Substitutions in a nanobody against an antibiotic biosynthesis monooxygenase

The target was an antibiotic biosynthesis monooxygenase from Actinomycetes: MSAKIIQYRTRREAAAENRRLVEAVLREAAQVADIQYAAFQQDDGVTFVHIVSQGSAQLTGLASFAEFQRDFDSRVEPGSRTTTTVDVLGLAVAPTPAAAPGA

The starting nanobody, numbered sequentially rather than by an antibody scheme, was: QVQLVESGGGLVQAGGSLRLSCAASGIVSSIATVGWYRQAPGKERELVAGIILRSGDTYYADSVKGRFTISRDNAKNTVYLQMNSLKPEDTAVYYCAALDKEEPFDKYWGQGTQVTVSS

Co-folded model of the target and the binder:
Amino acid sequence: MSAKIIQYRTRREAAAENRRLVEAVLREAAQVADIQYAAFQQDDGVTFVHIVSQGSAQLTGLASFAEFQRDFDSRVEPGSRTTTTVDVLGLAVAPTPAAAPGA
Amino acid sequence: QVQLVESGGGLVQAGGSLRLSCAASGIVSSIATVGWYRQAPGKERELVAGIILRSGDTYYADSVKGRFTISRDNAKNTVYLQMNSLKPEDTAVYYCAALDKEEPFDKYWGQGTQVTVSS
């Protein structure tokens, strides 16, 4: 079973917007079964890392992911994006409590 | 592999209409979204409209809402952009782009079609 690790740098002036968009994707993806997706921002404030280990097709169907992708190429420093394919050894994640409708 | 071919561009007077087509070929089942982008000389490429193929949901740039409509014909593997009430500010090269389900951070791009709106 393989996953993809995507890393890139944003232009500094685009970093806050990129973070906001990624956070929106994470919120929507958390509501969708079969997606395994993690995202990180490094201490330099401009380097982002995404790990997609399951559910790439479902991820690409999210409205928030479409919004994230709209101007992605304009936010990213040209030539900074890399993709690495890795073997998944496993995931250790505590179950997230489901948000109750009308809670 | 997916290939995208745009057509339907041209010269039109302000207030007129054009319909752009984006025909997809190859492994078209791998396409997650299709978007129309435009680029005027000296400006960055910007999103105009997009459609999420799985859900049919559409989205538009504020500058084109109410004037442009994106639609699809699944039998022809074609996405359309109907552009009404065209303004000189809409003059640009229009590009079709597809987001792949298997490579969510990569897009396929067409070669573009010129739209020129005269006043």

All structures and outcomes here came from computational prediction, not from experiments.

The first trial, A32T, changed the binder's Ala32 in CDR1, which rested against target Thr60. Binding was predicted to be preserved, and the starting design remained the reference, the best design so far. Thr32 kept the contact and added a hydrogen bond to Thr60. That bond may have only repaid the cost of taking the hydroxyl groups out of water.

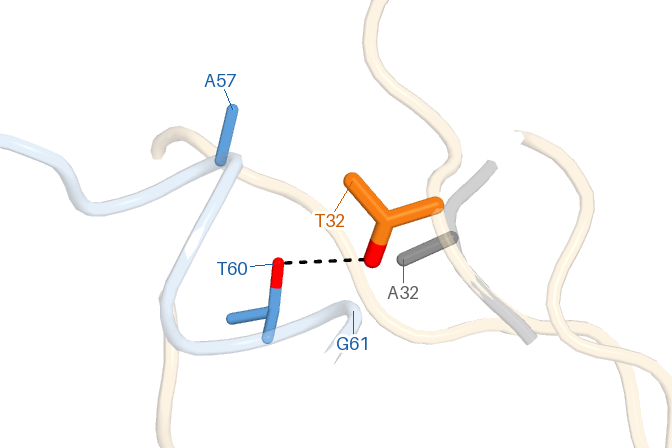
A32T is shown with the old side chain in gray, the new one in orange, and target Ala57, Thr60 and Gly61 in blue. These views use one predicted model apiece and draw its polar contacts as dashes; the description keeps to bonds found in a majority of the models.

F105V replaced Phe105 in CDR3, whose ring sat among target Ile6, His50, Phe65, Phe68 and Phe72. With this substitution, the reference was expected to be the better binder by far. The variant could not be placed reliably on the target. Valine was probably too small to fill this largely aromatic pocket.

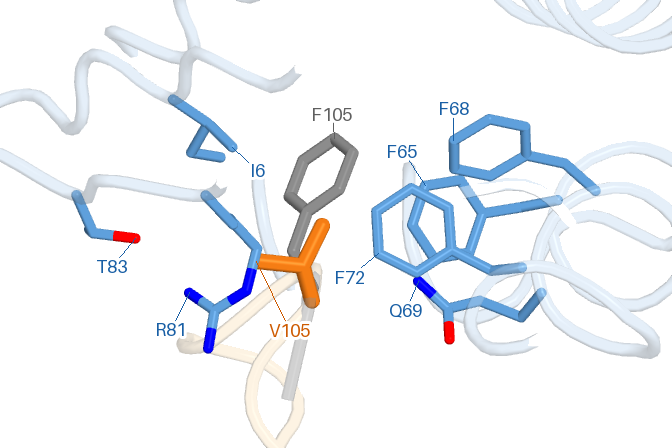
F105V is shown with target Ile6, Phe65, Phe68, Gln69, Phe72, Arg81 and Thr83.

E103D shortened Glu103 in CDR3, which formed a salt bridge with target Lys4. The variant's predicted affinity probably sank below that of the reference. Asp103 kept the salt bridge and also lay against Lys4, so the contacts offered no clear explanation.

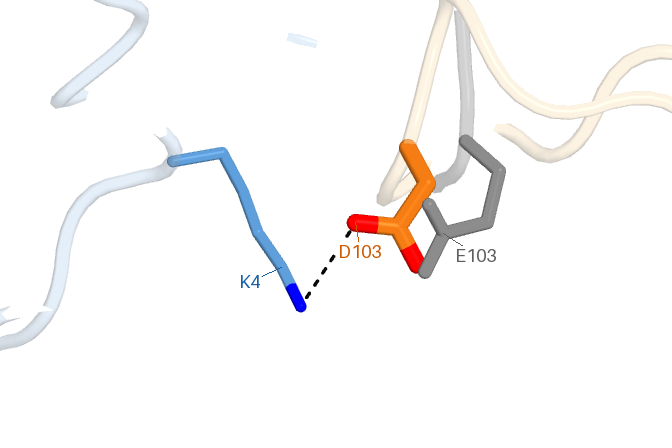
E103D is shown with target Lys4.

P104K exchanged Pro104 in CDR3, which touched target Phe65 and made a backbone hydrogen bond to target Gln69. When it was introduced, the modelled complex was far weaker. No dependable binding mode emerged. Proline restricts the backbone and may have shaped the loop that presented Phe105, whereas lysine would bring flexibility and charge to a nonpolar contact.

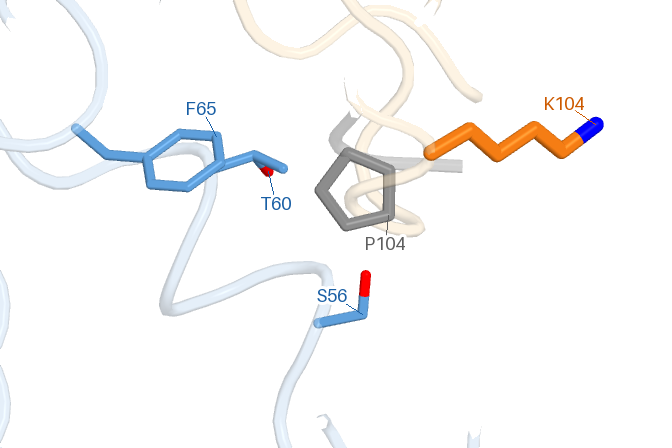
P104K, laid onto the earlier design's pose, is shown with target Ser56, Thr60 and Phe65.

I52L altered Ile52 in CDR2, which lay against target Gly61 and Ala66. It appeared to have no real effect on predicted binding, and the reference stood. Leu52 touched the same two residues, suggesting that this surface accepted either branching pattern in a hydrophobic side chain of this size.

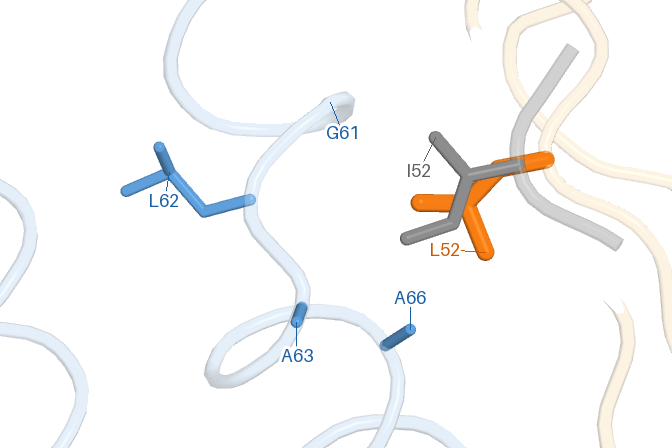
I52L is shown with target Gly61, Leu62, Ala63 and Ala66.

E102I replaced Glu102 in CDR3, which only grazed target Lys4 and Ser56. Predicted binding was greatly improved, and this variant became the reference. Ile102 touched those residues just as lightly. Elsewhere, binder Phe105 gained a contact with target Arg81, while binder Lys107 lost its hydrogen bond to target Gln69. The direct contacts did not explain the gain, though a β-branched, uncharged residue may have favored the loop's bound shape.

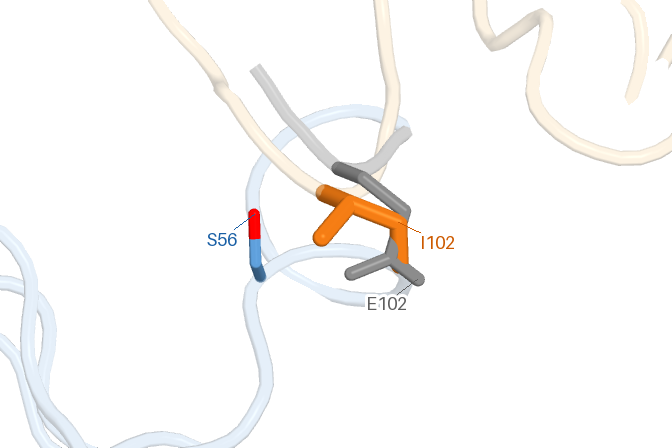
E102I is shown with target Ser56.

On the E102I background, I52V trimmed the binder's Ile52, which now contacted target Gly61, Ala63 and Ala66. The reference was predicted to outperform this variant by a wide margin. Val52 merely brushed Ala66. Such small target residues offer little reach of their own, so losing even one carbon probably left a gap.

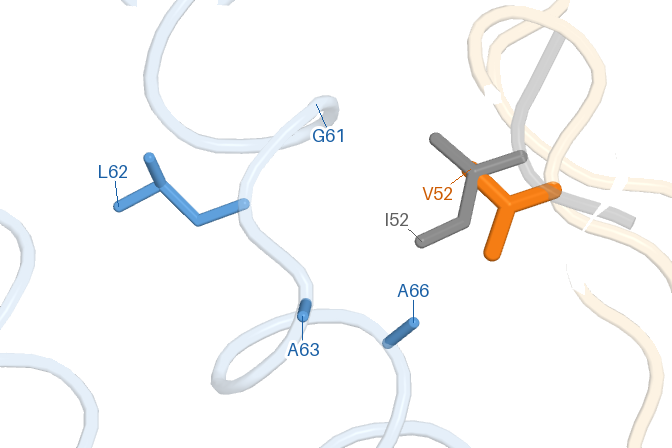
I52V is shown with target Gly61, Leu62, Ala63 and Ala66.

Y59K changed Tyr59 in CDR2, which leaned on target Ala66 and Arg70. The variant's computed affinity sank far below that of the reference. Its position on the target was uncertain. Lysine lacks tyrosine's broad ring surface, and its positive charge may also have been repelled by Arg70.

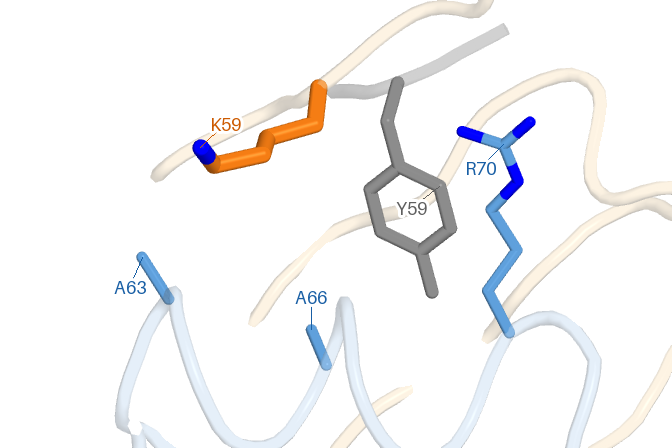
Y59K is shown with target Ala63, Ala66 and Arg70.

A32K returned to the binder's Ala32, still in contact with target Thr60. With lysine introduced, the modelled complex was much weaker. There was no trustworthy arrangement from which to read new contacts. A long, charged side chain probably could not fit where a methyl group had sat against the target helix.

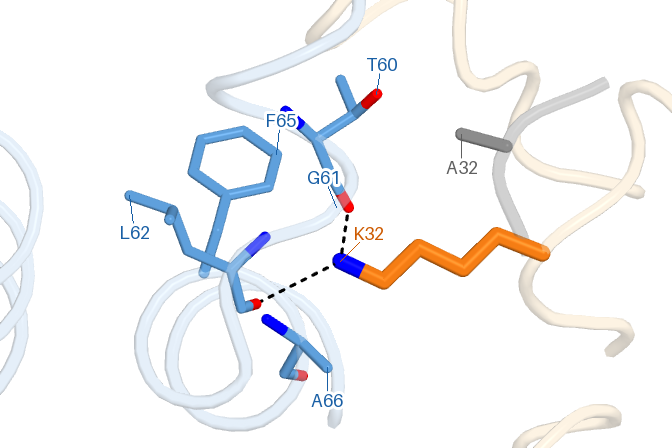
A32K is shown with target Thr60, Gly61, Leu62, Phe65 and Ala66.

A32L put leucine in place of the same alanine beside target Thr60. It appeared to impair predicted binding severely. This variant also found no convincing placement. Because leucine is uncharged, the result pointed toward bulk as a problem shared with lysine.

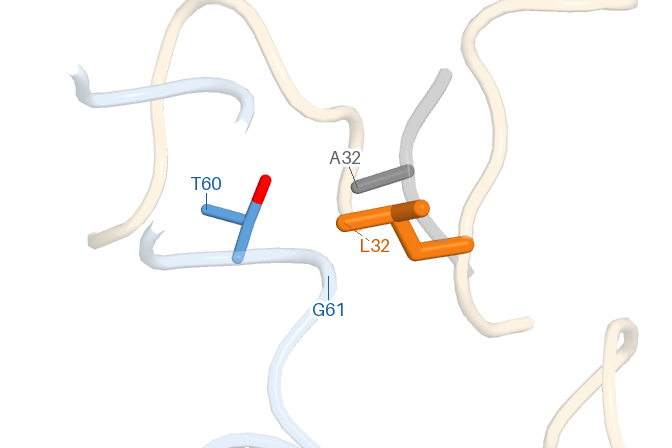
A32L is shown with target Thr60 and Gly61.

A32I tried isoleucine, which is β-branched like threonine, at that same contact with target Thr60. Binding was predicted to be greatly impaired, and the E102I design remained the reference. The bound geometry was again unresolved. Together, the substitutions at position 32 suggested room for alanine or threonine but little more.

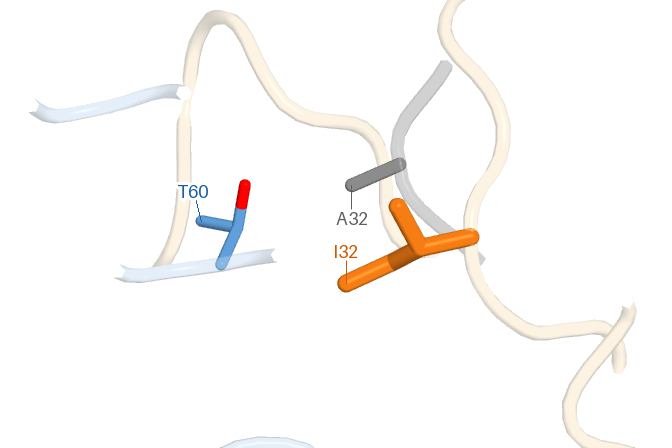
A32I is shown with target Thr60.

F105K replaced the binder's Phe105, which touched target Ile6, His50, Phe65, Phe68, Phe72 and Arg81 and made a backbone hydrogen bond to Arg81. Against this variant, the reference was expected to be much the stronger binder. No reliable complex was obtained. Burying a charge in that pocket would be costly, and the results for valine and lysine together suggested a need for a large nonpolar side chain.

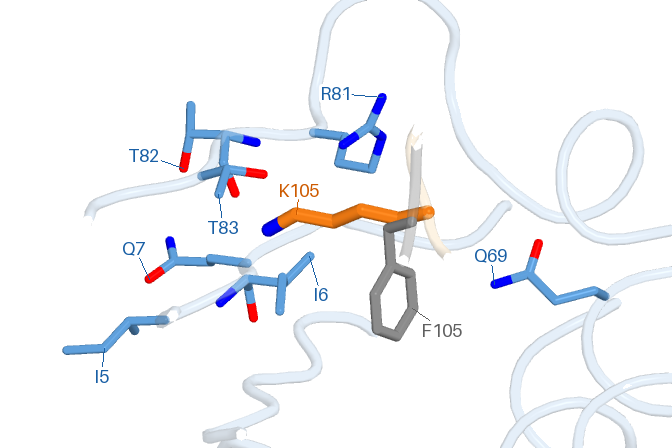
F105K, laid onto the earlier design's pose, is shown with target Ile5, Ile6, Gln7, Gln69, Arg81, Thr82 and Thr83.

T33I changed Thr33 in CDR1, which made only glancing contact with target Thr60. The variant's predicted affinity rose above that of the reference, and T33I+E102I was carried forward. Ile33 settled against target Ala66, while binder Tyr59 lost its contact with target Arg70 and binder Leu99 its contact with target Thr60. The added nonpolar cover for Ala66 probably outweighed those losses.

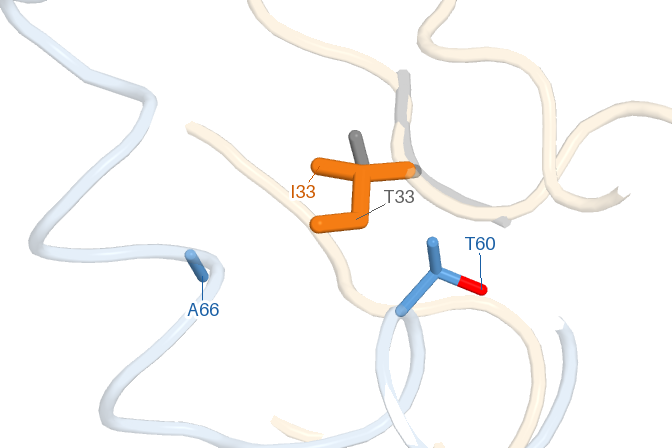
T33I is shown with target Thr60 and Ala66.

I102H exchanged the binder's Ile102, which scarcely reached target Ser56. When it was introduced, the modelled complex was weaker, so isoleucine stayed. His102 only skimmed target Lys4 and Ser56. Binder Leu99 regained its contact with target Thr60, and binder Lys107 its hydrogen bond to target Gln69, but binder Glu103 and Phe105 lost their packing against target Lys4 and Arg81, respectively. The Phe105 contact with Arg81 had arrived with isoleucine and now left with it, suggesting that position 102 acted through the seating of CDR3.

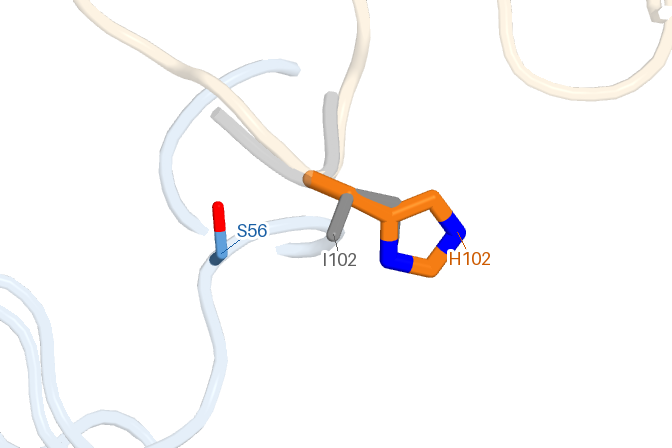
I102H is shown with target Ser56.

I52Y put an aromatic ring at the binder's Ile52, which covered target Gly61, Ala63 and Ala66. It appeared to weaken predicted binding sharply. The variant had no well-defined position on the target. With leucine tolerated and valine apparently too short, tyrosine was probably too large for this close fit.

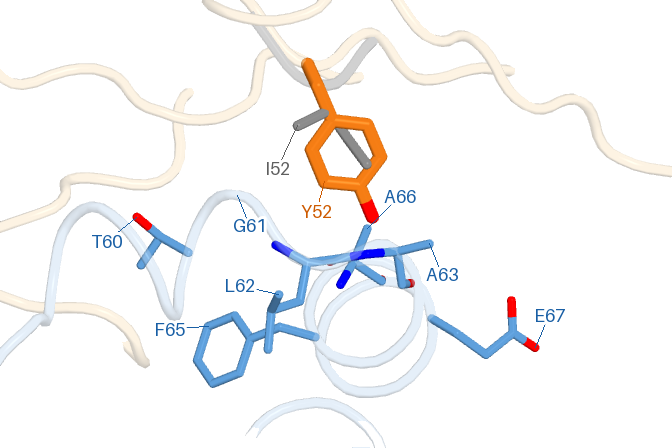
I52Y, laid onto the earlier design's pose, is shown with target Thr60, Gly61, Leu62, Ala63, Phe65, Ala66 and Glu67.

S30R replaced Ser30 in CDR1, which had no consistent contact with the target. Binding was predicted to be improved, and the variant became the reference. Arg30 made no lasting contact either, although binder Leu99 again touched target Thr60. The contacts did not establish a cause, and the effect may have been indirect.

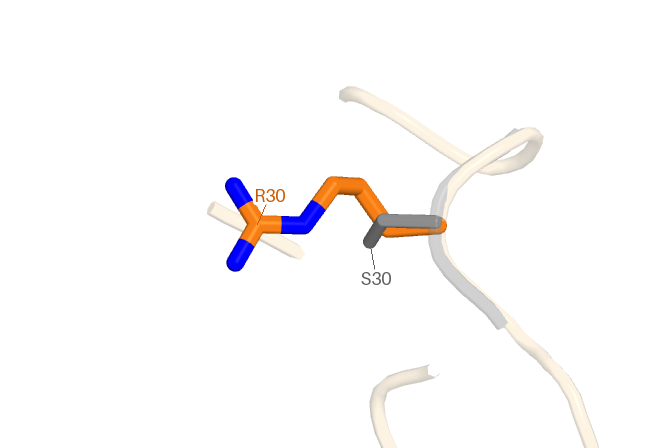
S30R is shown with no target residue close enough to be drawn.

The best design overall, S30R+T33I+E102I, had a confidently modelled interface and was predicted to bind far better than the starting nanobody: QVQLVESGGGLVQAGGSLRLSCAASGIVSRIAIVGWYRQAPGKERELVAGIILRSGDTYYADSVKGRFTISRDNAKNTVYLQMNSLKPEDTAVYYCAALDKIEPFDKYWGQGTQVTVSS

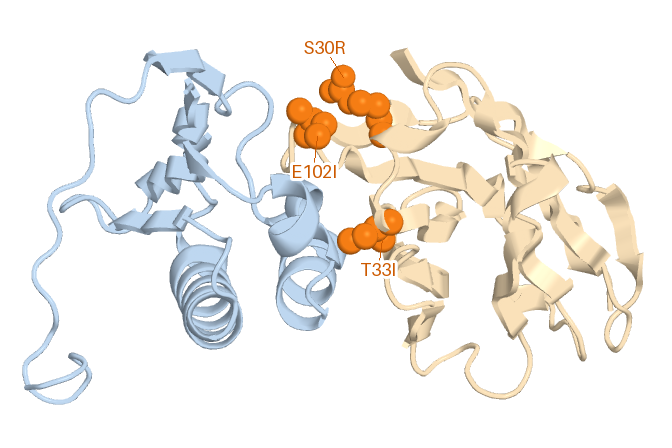
The whole final complex is shown with the target in pale blue, the binder in pale orange, and the side chains that differ from the start as orange spheres.

For this target, the predictions favored a binder anchored by Phe105 in the pocket of target Ile6, His50, Phe65, Phe68 and Phe72, with Pro104 beside it. Along target residues 60 to 70, they favored closely matched binder side chains: alanine or threonine at 32, isoleucine at 33, isoleucine or leucine at 52, and tyrosine at 59. Binder Glu103, Asp106 and Lys107 formed salt bridges with target Lys4, Arg81 and Asp73, respectively. Of these, only position 103 was varied, and glutamate was probably preferable to aspartate.

The predicted gains came from binder positions that initially touched the target little or not at all, with Ile102 giving the largest and Ile33 and Arg30 adding to it. The predictions argued against bulk at 32, a smaller or much larger residue at 52, glutamate or histidine at 102, valine at 105, and lysine in place of the rings at 59, 104 or 105.